Scientist: The target is a DUF2383 domain-containing protein from a Clostridiaceae bacterium, with this sequence: MYERTIDSLNQLILNQEEMIESYGRLIKDLEDHELKGILKKVQESHFAQMMVMSDRIIELGGEPKFDMGLIGTIDDMRYNHDRKKDLTDLENARICLDAEKFFVEKLSLFETDEIDTTSLELIQKSVNMQQENIKQLEEYINKKEVMQ

The starting minibinder is: MKEKKDELEILYELFVKLFFAILDAGDANSETVKYLFRHLFEMFAKAKQGKIDEEEVERDFEEMDEDFEELGIDGEELYDALLKLIKAKKR

Predicted structure:
């Protein structure tokens, strides 16, 4: 029986959807086209991961559960930077970096449950994808901080 | 000429394309965008499970027509791909 795996993957789908929506809101506020391009690719990776997890749930005989209109980690971090202050592109990039590190930590928490091997491989693939995105964000931030 | 895997892959690509077209055209918090995403996700999931038929697809797209038009989005490619998938599974 795969009920725990299905529940875990559905929780991860929710986290993916929260990130996708948050990036959609944040990218519209950016001025730097390089950063927009980087974050759009990160957003698309979350979508791809969400759909792979949905496919796995279906394979296990479950039902994927989607919700929209969510407030996520990026939104919370932007709110905590004082709503009256306009955030620079660099500040938004750092928020996205921190949010992605937190997301990877969430993925790792699900690796400790009674999750079948195939589903664990999907989760590890998601970790690897987002660690690569984290590296690209770090490179962008380092470049821009040196230029300041 | 059977293209079962190719037809599902084509459907997946069209779903991705339509999803981001909707997200780019609207506001993720708008009721129109939320309604479209919920319908599209449910239809896609049912199609993959073989739990959707032609009448259901036709009804769902009729319900979405005005919202697609409001956003300037053409759902016809996804509609045709869904019908093609359903026909392929009946073979």
């Amino acid at each position: 029986m795969y009920e725990r795996t299905i529940d875990s993957l559905n929780q991860l789908i929710l986290n993916q959807e929260e990130m996708i929506e948050s990036y959609g809101r944040l990218i519209k506020d950016l001025e730097d086209h390089e950063l927009k391009g980087i974050l759009k690719k990160v957003q698309e990776s979350h979508f791809a991961q969400m759909m792979v997890m949905s496919d796995r749930i279906i394979e296990l005989g479950g039902e994927p559960k989607f919700d929209m209109g969510l407030i996520g980690t990026i939104d919370d971090m932007r709110y905590n930077h004082d709503r009256k202050k306009d955030l620079t592109d660099l500040e938004n990039a750092r928020i996205c970096l921190d949010a992605e590190k937190f997301f990877v930590e969430k993925l790792s928490l699900f690796e400790t449950d009674e999750i079948d091997t195939t589903s664990l491989e999907l989760i590890q693939k998601s970790v690897n994808m987002q660690q690569e995105n984290i590296k690209q964000l770090e490179e962008y931030i380092n470049k821009k901080e040196v230029m300041q | 000429m059977k293209e079962k895997k190719d037809e599902l892959e084509i459907l997946y690509e069209l779903f991705v394309k339509l999803f981001f077209a909707i997200l780019d055209a609207g506001d993720a918090n708008s009721e129109t965008v939320k309604y479209l995403f919920r319908h599209l996700f449910e239809m896609f999931a049912k199609a993959k499970q073989g739990k959707i038929d032609e009448e259901e697809v036709e009804r769902d797209f009729e319900e979405m027509d005005e919202d697609f038009e409001e956003l300037g989005i053409d759902g016809e490619e996804l509609y045709d791909a869904l019908l093609k998938l359903i026909k392929a599974k009946k073979r």

Colleague: All the structures and outcomes here are computed predictions, untested by experiment.

Scientist: Step one is F15V/F19L/F20L. The binder's F15 rests on the target's F47 and M51, F19 on I20 and F47, and F20 on Q43, E44 and F47. Does the swap improve binding?

Colleague: No, predicted binding is worse. L20 keeps the same partners, but V15 loses target F47 and L19 loses I20. The smaller side chains may cover this hydrophobic patch less fully.

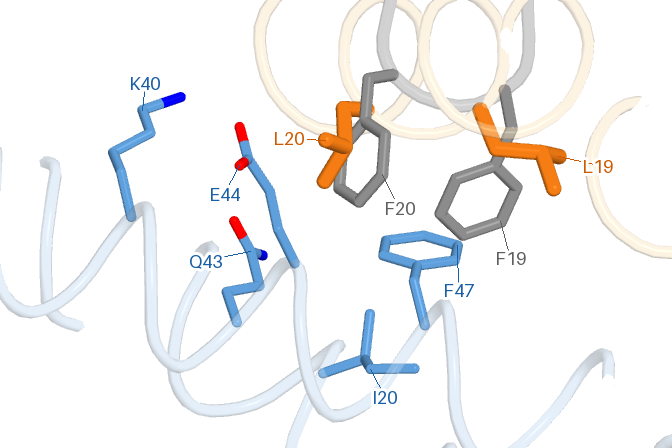
Binder swaps F20L and F19L near target I20, Q43, E44 and F47, with old side chains gray, new ones orange and target residues blue. Here and below, any dashes link polar atoms that lie close in one sampled model; the discussion ignores those that don't recur across predictions.

Scientist: Back on the starting design, what's the verdict on F15L/F19V/N29T? Besides those same phenylalanines, it replaces N29, which grazes target R25.

Colleague: Indifferent: no real predicted change. L15 and V19 touch only target F47, and T29 has no steady partner. New hydrogen bonds, from binder A25's backbone to target K28 and binder S30 to R25, may offset the lost packing.

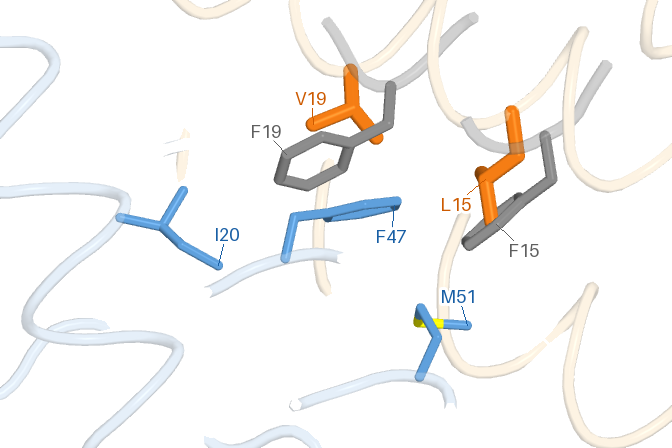
F19V and F15L near target I20, F47 and M51.

Scientist: Could Y12W/L23F/F41L tighten the hold? Y12 lies against target M51, L23 brushes I20, K28 and Q43, and F41 sits on M50 and F66.

Colleague: No, the predicted hold is looser. The binder has no reliable placement, so contacts can't explain why.

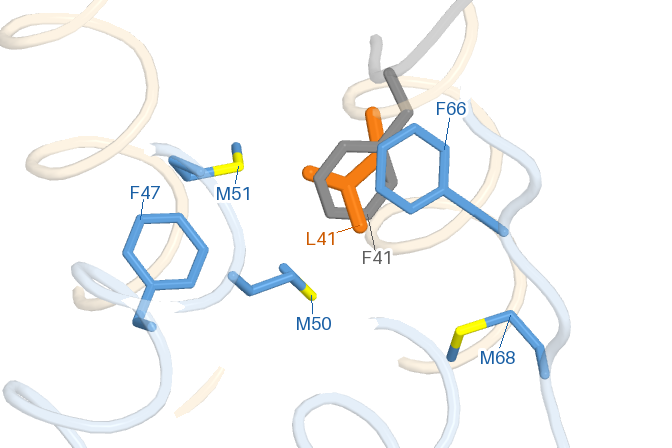
F41L near target F47, M50, M51 and F66.

Scientist: Would you keep or drop G26W/K34N/F41L? Along with F41, it changes G26, whose backbone hydrogen-bonds to target K28, and K34, which skims M68 and G69.

Colleague: Drop it; predicted binding suffers, and the docking is again uncertain. Glycine permits loop shapes that tryptophan resists, which might matter here.

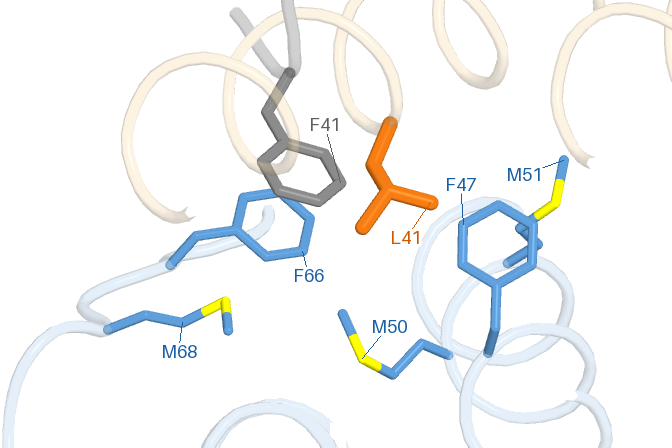
F41L beside target M50, M51, F66 and M68.

Scientist: Evaluate G26L/D27N/K48Y. G26 has that backbone bond, D27 hardly reaches target K28, and K48 forms a salt bridge with D55 while touching I58.

Colleague: Predicted affinity falls sharply, with no dependable pose. Losing the lysine's charge or the glycine's flexibility could be responsible.

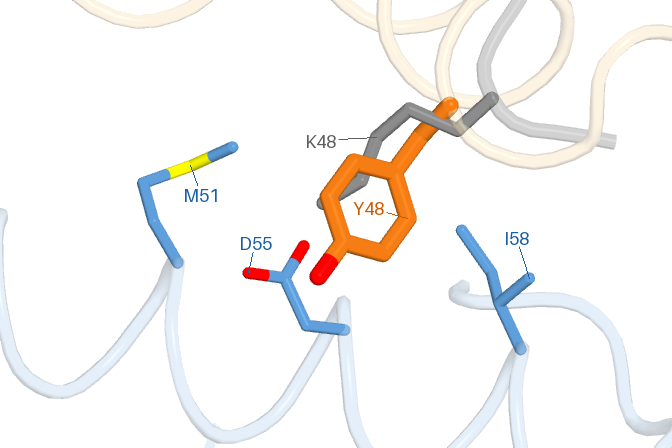
K48Y laid onto the earlier design's pose, near target M51, D55 and I58.

Scientist: Does L23R/D27Q/K48Q help? L23 and D27 touch the target only lightly, while K48 pairs with its D55.

Colleague: No, it is predicted to bind far worse and finds no convincing position. Glutamine cannot form that salt bridge, and arginine might be repelled by target K28.

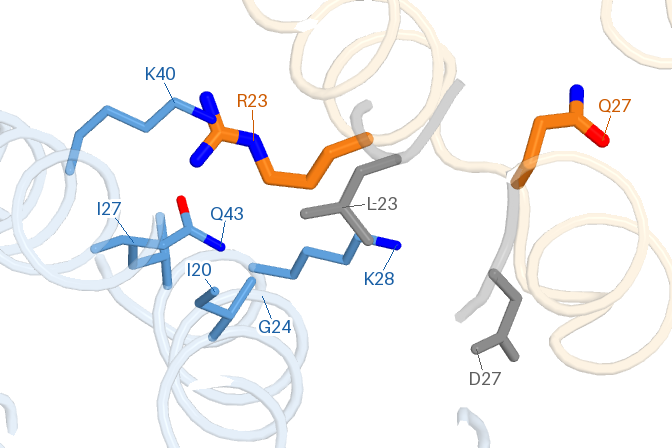
L23R and D27Q laid onto the earlier design's pose, near target I20, K28 and Q43.

Scientist: What's the verdict on V16K/F37R/A45F? V16 contacts target F47, F37 contacts M68, and A45 just reaches I58 and P64.

Colleague: Favorable: much stronger predicted binding, making this the incumbent. K16 bridges to target E44 while still touching F47. R37 bridges to E21 and lies along F66 and M68. F45 spreads across M51, S54, I58 and P64. Complementary charges and a filled gap probably help, though no swap can be credited alone.

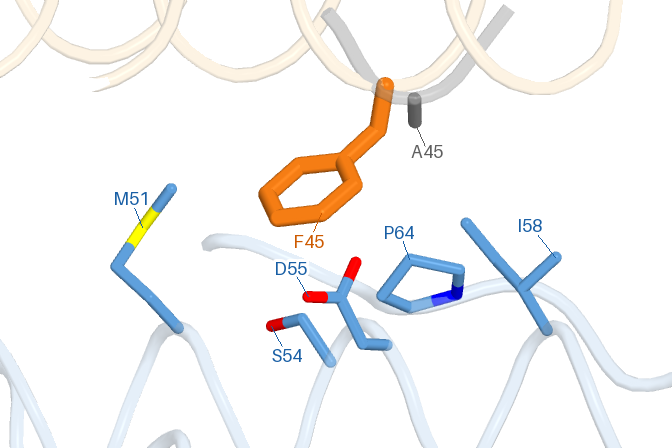
A45F near target M51, S54, I58 and P64.

Scientist: Could D27E/F45M/Q49H tighten that incumbent's hold? D27 leans on target K28, F45 covers the patch you just described, and Q49 touches I58.

Colleague: No, the modelled hold stays similar, so the incumbent stands. E27 loses steady contact. M45 meets target S54, D55 and I58, and H49 hydrogen-bonds to D55, perhaps compensating for the missing ring.

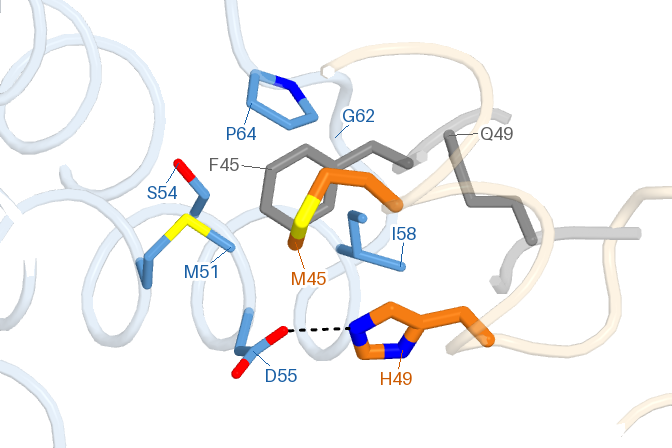
F45M and Q49H near target S54, D55 and I58.

Scientist: Keep or drop F20K/L23E/D24N? F20 rests on target Q43, E44 and F47. L23 touches G24, both L23 and D24 make backbone hydrogen bonds with K28, and D24 bridges to K40.

Colleague: Drop it; predicted binding suffers badly, and no trustworthy complex emerges. Putting charges where hydrophobic side chains packed is a plausible cause, as is neutralizing D24.

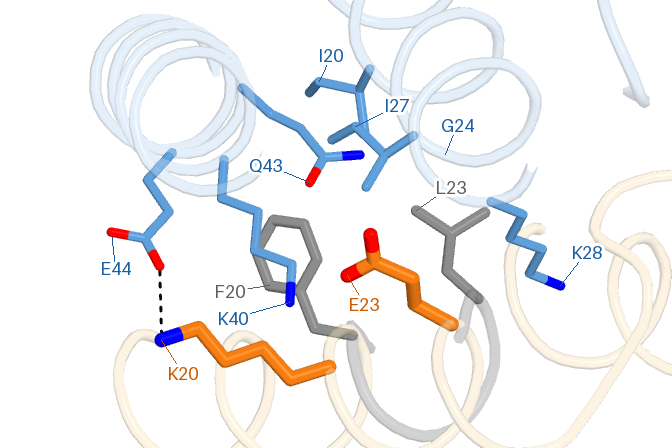
L23E and F20K near target G24, K28, Q43 and E44.

Scientist: Evaluate D27Y/F45I/Q49F. Again, D27 meets target K28, F45 spans M51, S54, I58 and P64, and Q49 meets I58.

Colleague: Computed affinity decreases greatly. Y27 has no lasting partner, and I45 retains only target I58, although F49 touches D55 and I58. Branched isoleucine seems to lack the reach of phenylalanine or methionine.

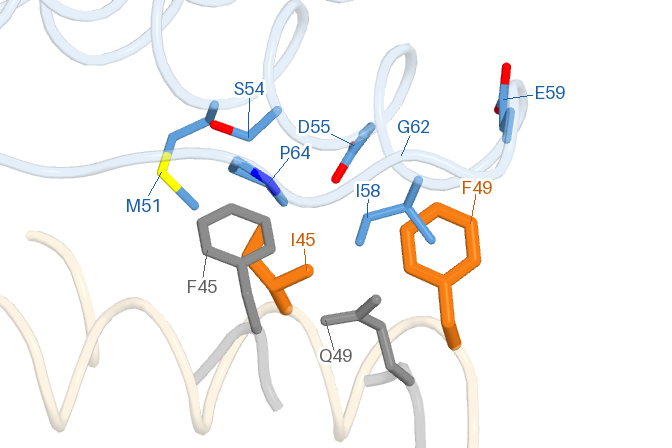
F45I and Q49F near target M51, S54, D55 and I58.

Scientist: Does F19L/F41L/E77L improve binding? F19 now contacts target I20, F47 and F66, and F41 contacts M50, P64 and F66. E77 has no steady target partner.

Colleague: Yes, predicted binding goes up, and this becomes the incumbent. L19 keeps only target F47, L41 sits on M50, M51 and F66, and L77 stays off the interface. Binder F45 gains target F66 and binder A28 gains E21, while binder F15 loses contact. The face may settle differently, but the contacts don't clearly explain the gain. F19L and F41L both appeared in losing variants, so their company evidently matters.

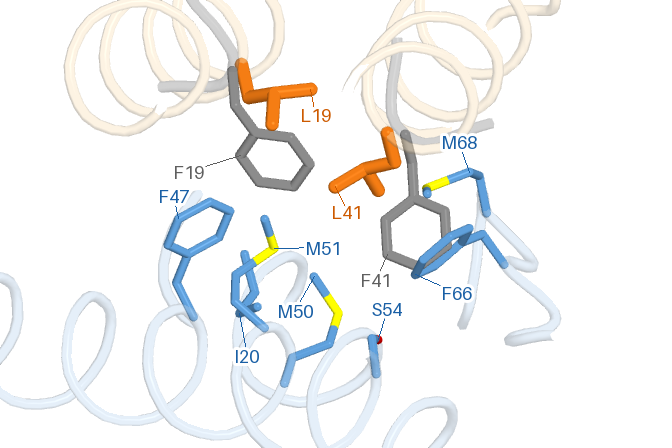
F41L and F19L near target F47, M50, M51 and F66.

Scientist: From there, what's the verdict on A28R/E42L/K48V? A28 nestles against target E21, E42 grazes F66, and K48 bridges to D55.

Colleague: Unfavorable: much weaker predicted binding, with no settled pose. Valine forfeits the salt bridge, and arginine may be too large for the alanine's spot.

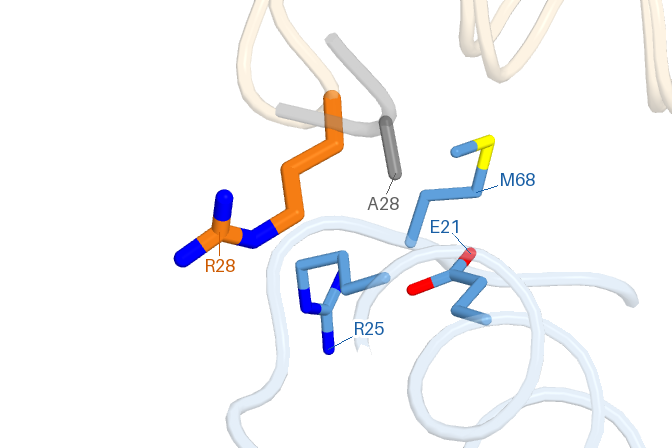
A28R near target E21, R25 and M68.

Scientist: Could Y12I/A28W/F45L give a tighter hold? Y12 lies on target F47 and M51, A28 on E21, and F45 across M51, S54, D55, I58 and F66.

Colleague: No, a far looser one is predicted. I12 loses steady contact, and W28 moves to target R25, G69 and I71. L45 touches S54, P64 and F66 but gives up M51, D55 and I58. Thinner coverage around M51 may be the cost.

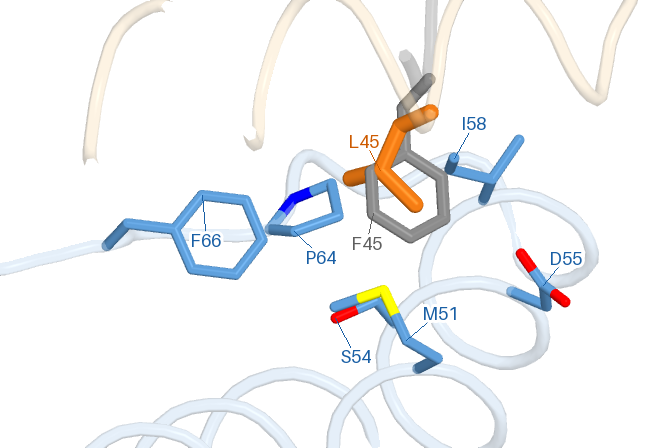
F45L near target M51, S54, I58 and F66.

Scientist: Keep or drop F20Y/L23D/D24E? F20 sits on target Q43, E44 and F47, L23 now rests on I20, and D24 has its backbone bond to K28.

Colleague: Drop it; predicted binding suffers heavily. E24 preserves the bond, but Y20 trades target E44 for I20. D23 leaves I20 for E21, where like charges probably repel.

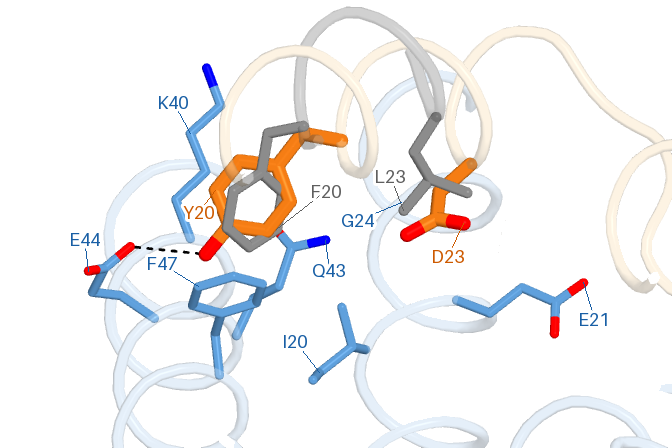
F20Y and L23D near target I20, E21, E44 and F47.

Scientist: Evaluate R37I/E42K/K48F. R37 now bridges to target E17 and E21 and touches M68, E42 skims F66, and K48 pairs with D55.

Colleague: Predicted affinity drops steeply. I37 scarcely reaches target E21, K42 touches D67, and F48 lies on I58. The salt bridges from 37 and 48 vanish, and hydrophobic replacements seem a poor match for those acidic partners.

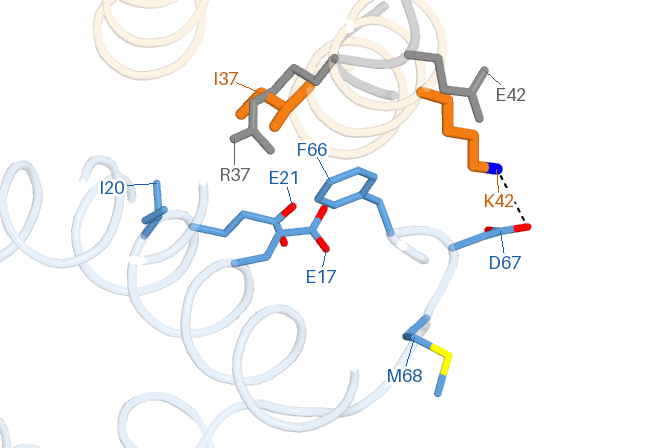
R37I and E42K near target E17, E21, F66 and D67.

Scientist: Does K16L/K34Q/Q49F bind better? K16 bridges to target E44 and touches F47, K34 lies along M68 and G69, and Q49 meets I58.

Colleague: No, far worse in the prediction. Q34 and F49 keep their partners, whereas L16 retains only target F47. The missing E44 bridge is a likely cause, though Q49F also featured in an earlier loss.

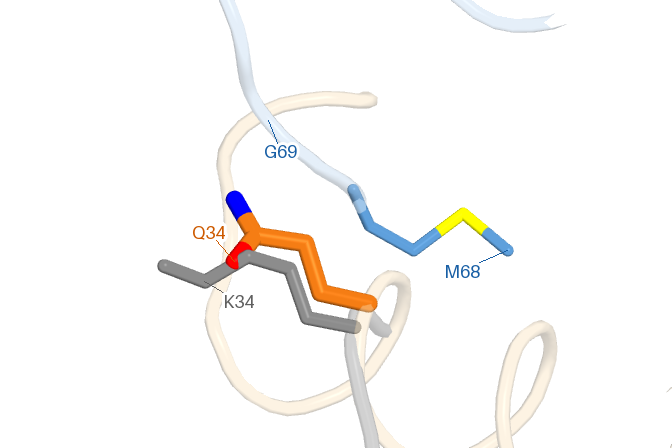
K34Q near target M68 and G69.

Scientist: What's the verdict on A28K/R37K/R38I? A28 touches target E21, R37 pairs with E17 and E21 and touches M68, and R38 lies on F66 and M68.

Colleague: Unfavorable: much weaker predicted binding. Binder K28 shifts to target R25 and bridges to D29. K37 keeps the salt bridges but loses M68, and I38 loses F66. This suggests the arginines supply useful packing as well as charge.

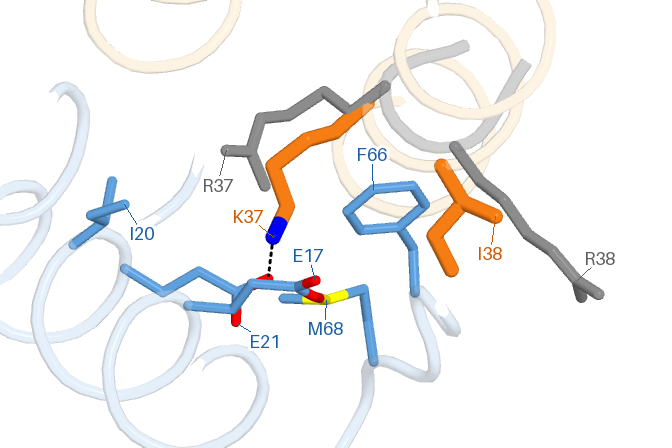
R37K and R38I near target E17, E21, F66 and M68.

Scientist: Could F20M/L23F/F45L tighten the hold? F20 covers target Q43, E44 and F47, L23 meets I20, and F45 spans the patch around M51 and I58.

Colleague: No, the predicted hold is far looser. Without a credible pose, the cause stays unclear, though L23F and F45L each appeared in earlier losses.

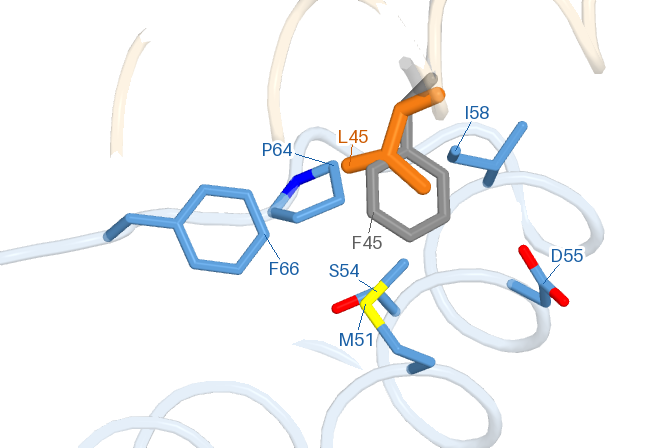
F45L beside target M51, D55, I58 and F66.

Scientist: Which design is best overall?

Colleague: The incumbent carrying V16K/F37R/A45F and F19L/F41L/E77L. It is predicted to bind far better than the start, with a confidently modelled interface. Its sequence is: MKEKKDELEILYELFKKLLFAILDAGDANSETVKYLRRHLLEMFFKAKQGKIDEEEVERDFEEMDEDFEELGIDGELLYDALLKLIKAKKR

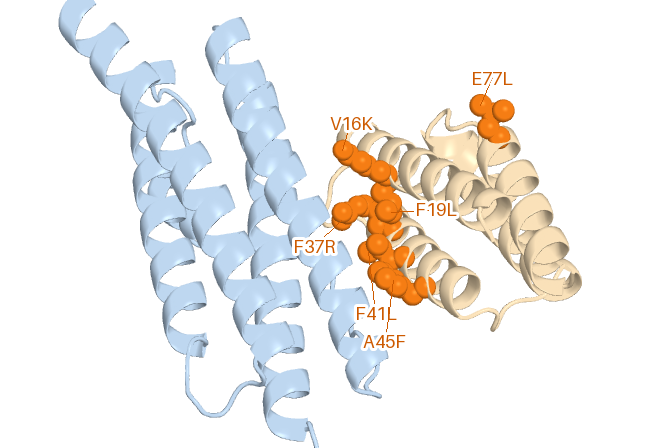
The whole final complex, with the target pale blue, the binder pale orange and side chains that differ from the start as orange spheres.

Scientist: So what does this target want from a binder?

Colleague: The predictions favor hydrophobic packing flanked by positive charges. Binder Y12, L19 and F20 cover target F47, L23 meets I20, and L41 and F44 cover M51. Position 45 suits a side chain that reaches across S54 and I58: phenylalanine, or possibly methionine. Around these, binder K16 pairs with target E44, R37 with E17 and E21, and K48 with D55, while R38 lies along F66 and M68.

They disfavor removing those charges, replacing F20, putting charge or a ring at 23, enlarging G26 or A28, and using leucine or isoleucine at 45. Because the swaps always came in groups, each preference is an inference rather than an isolated effect.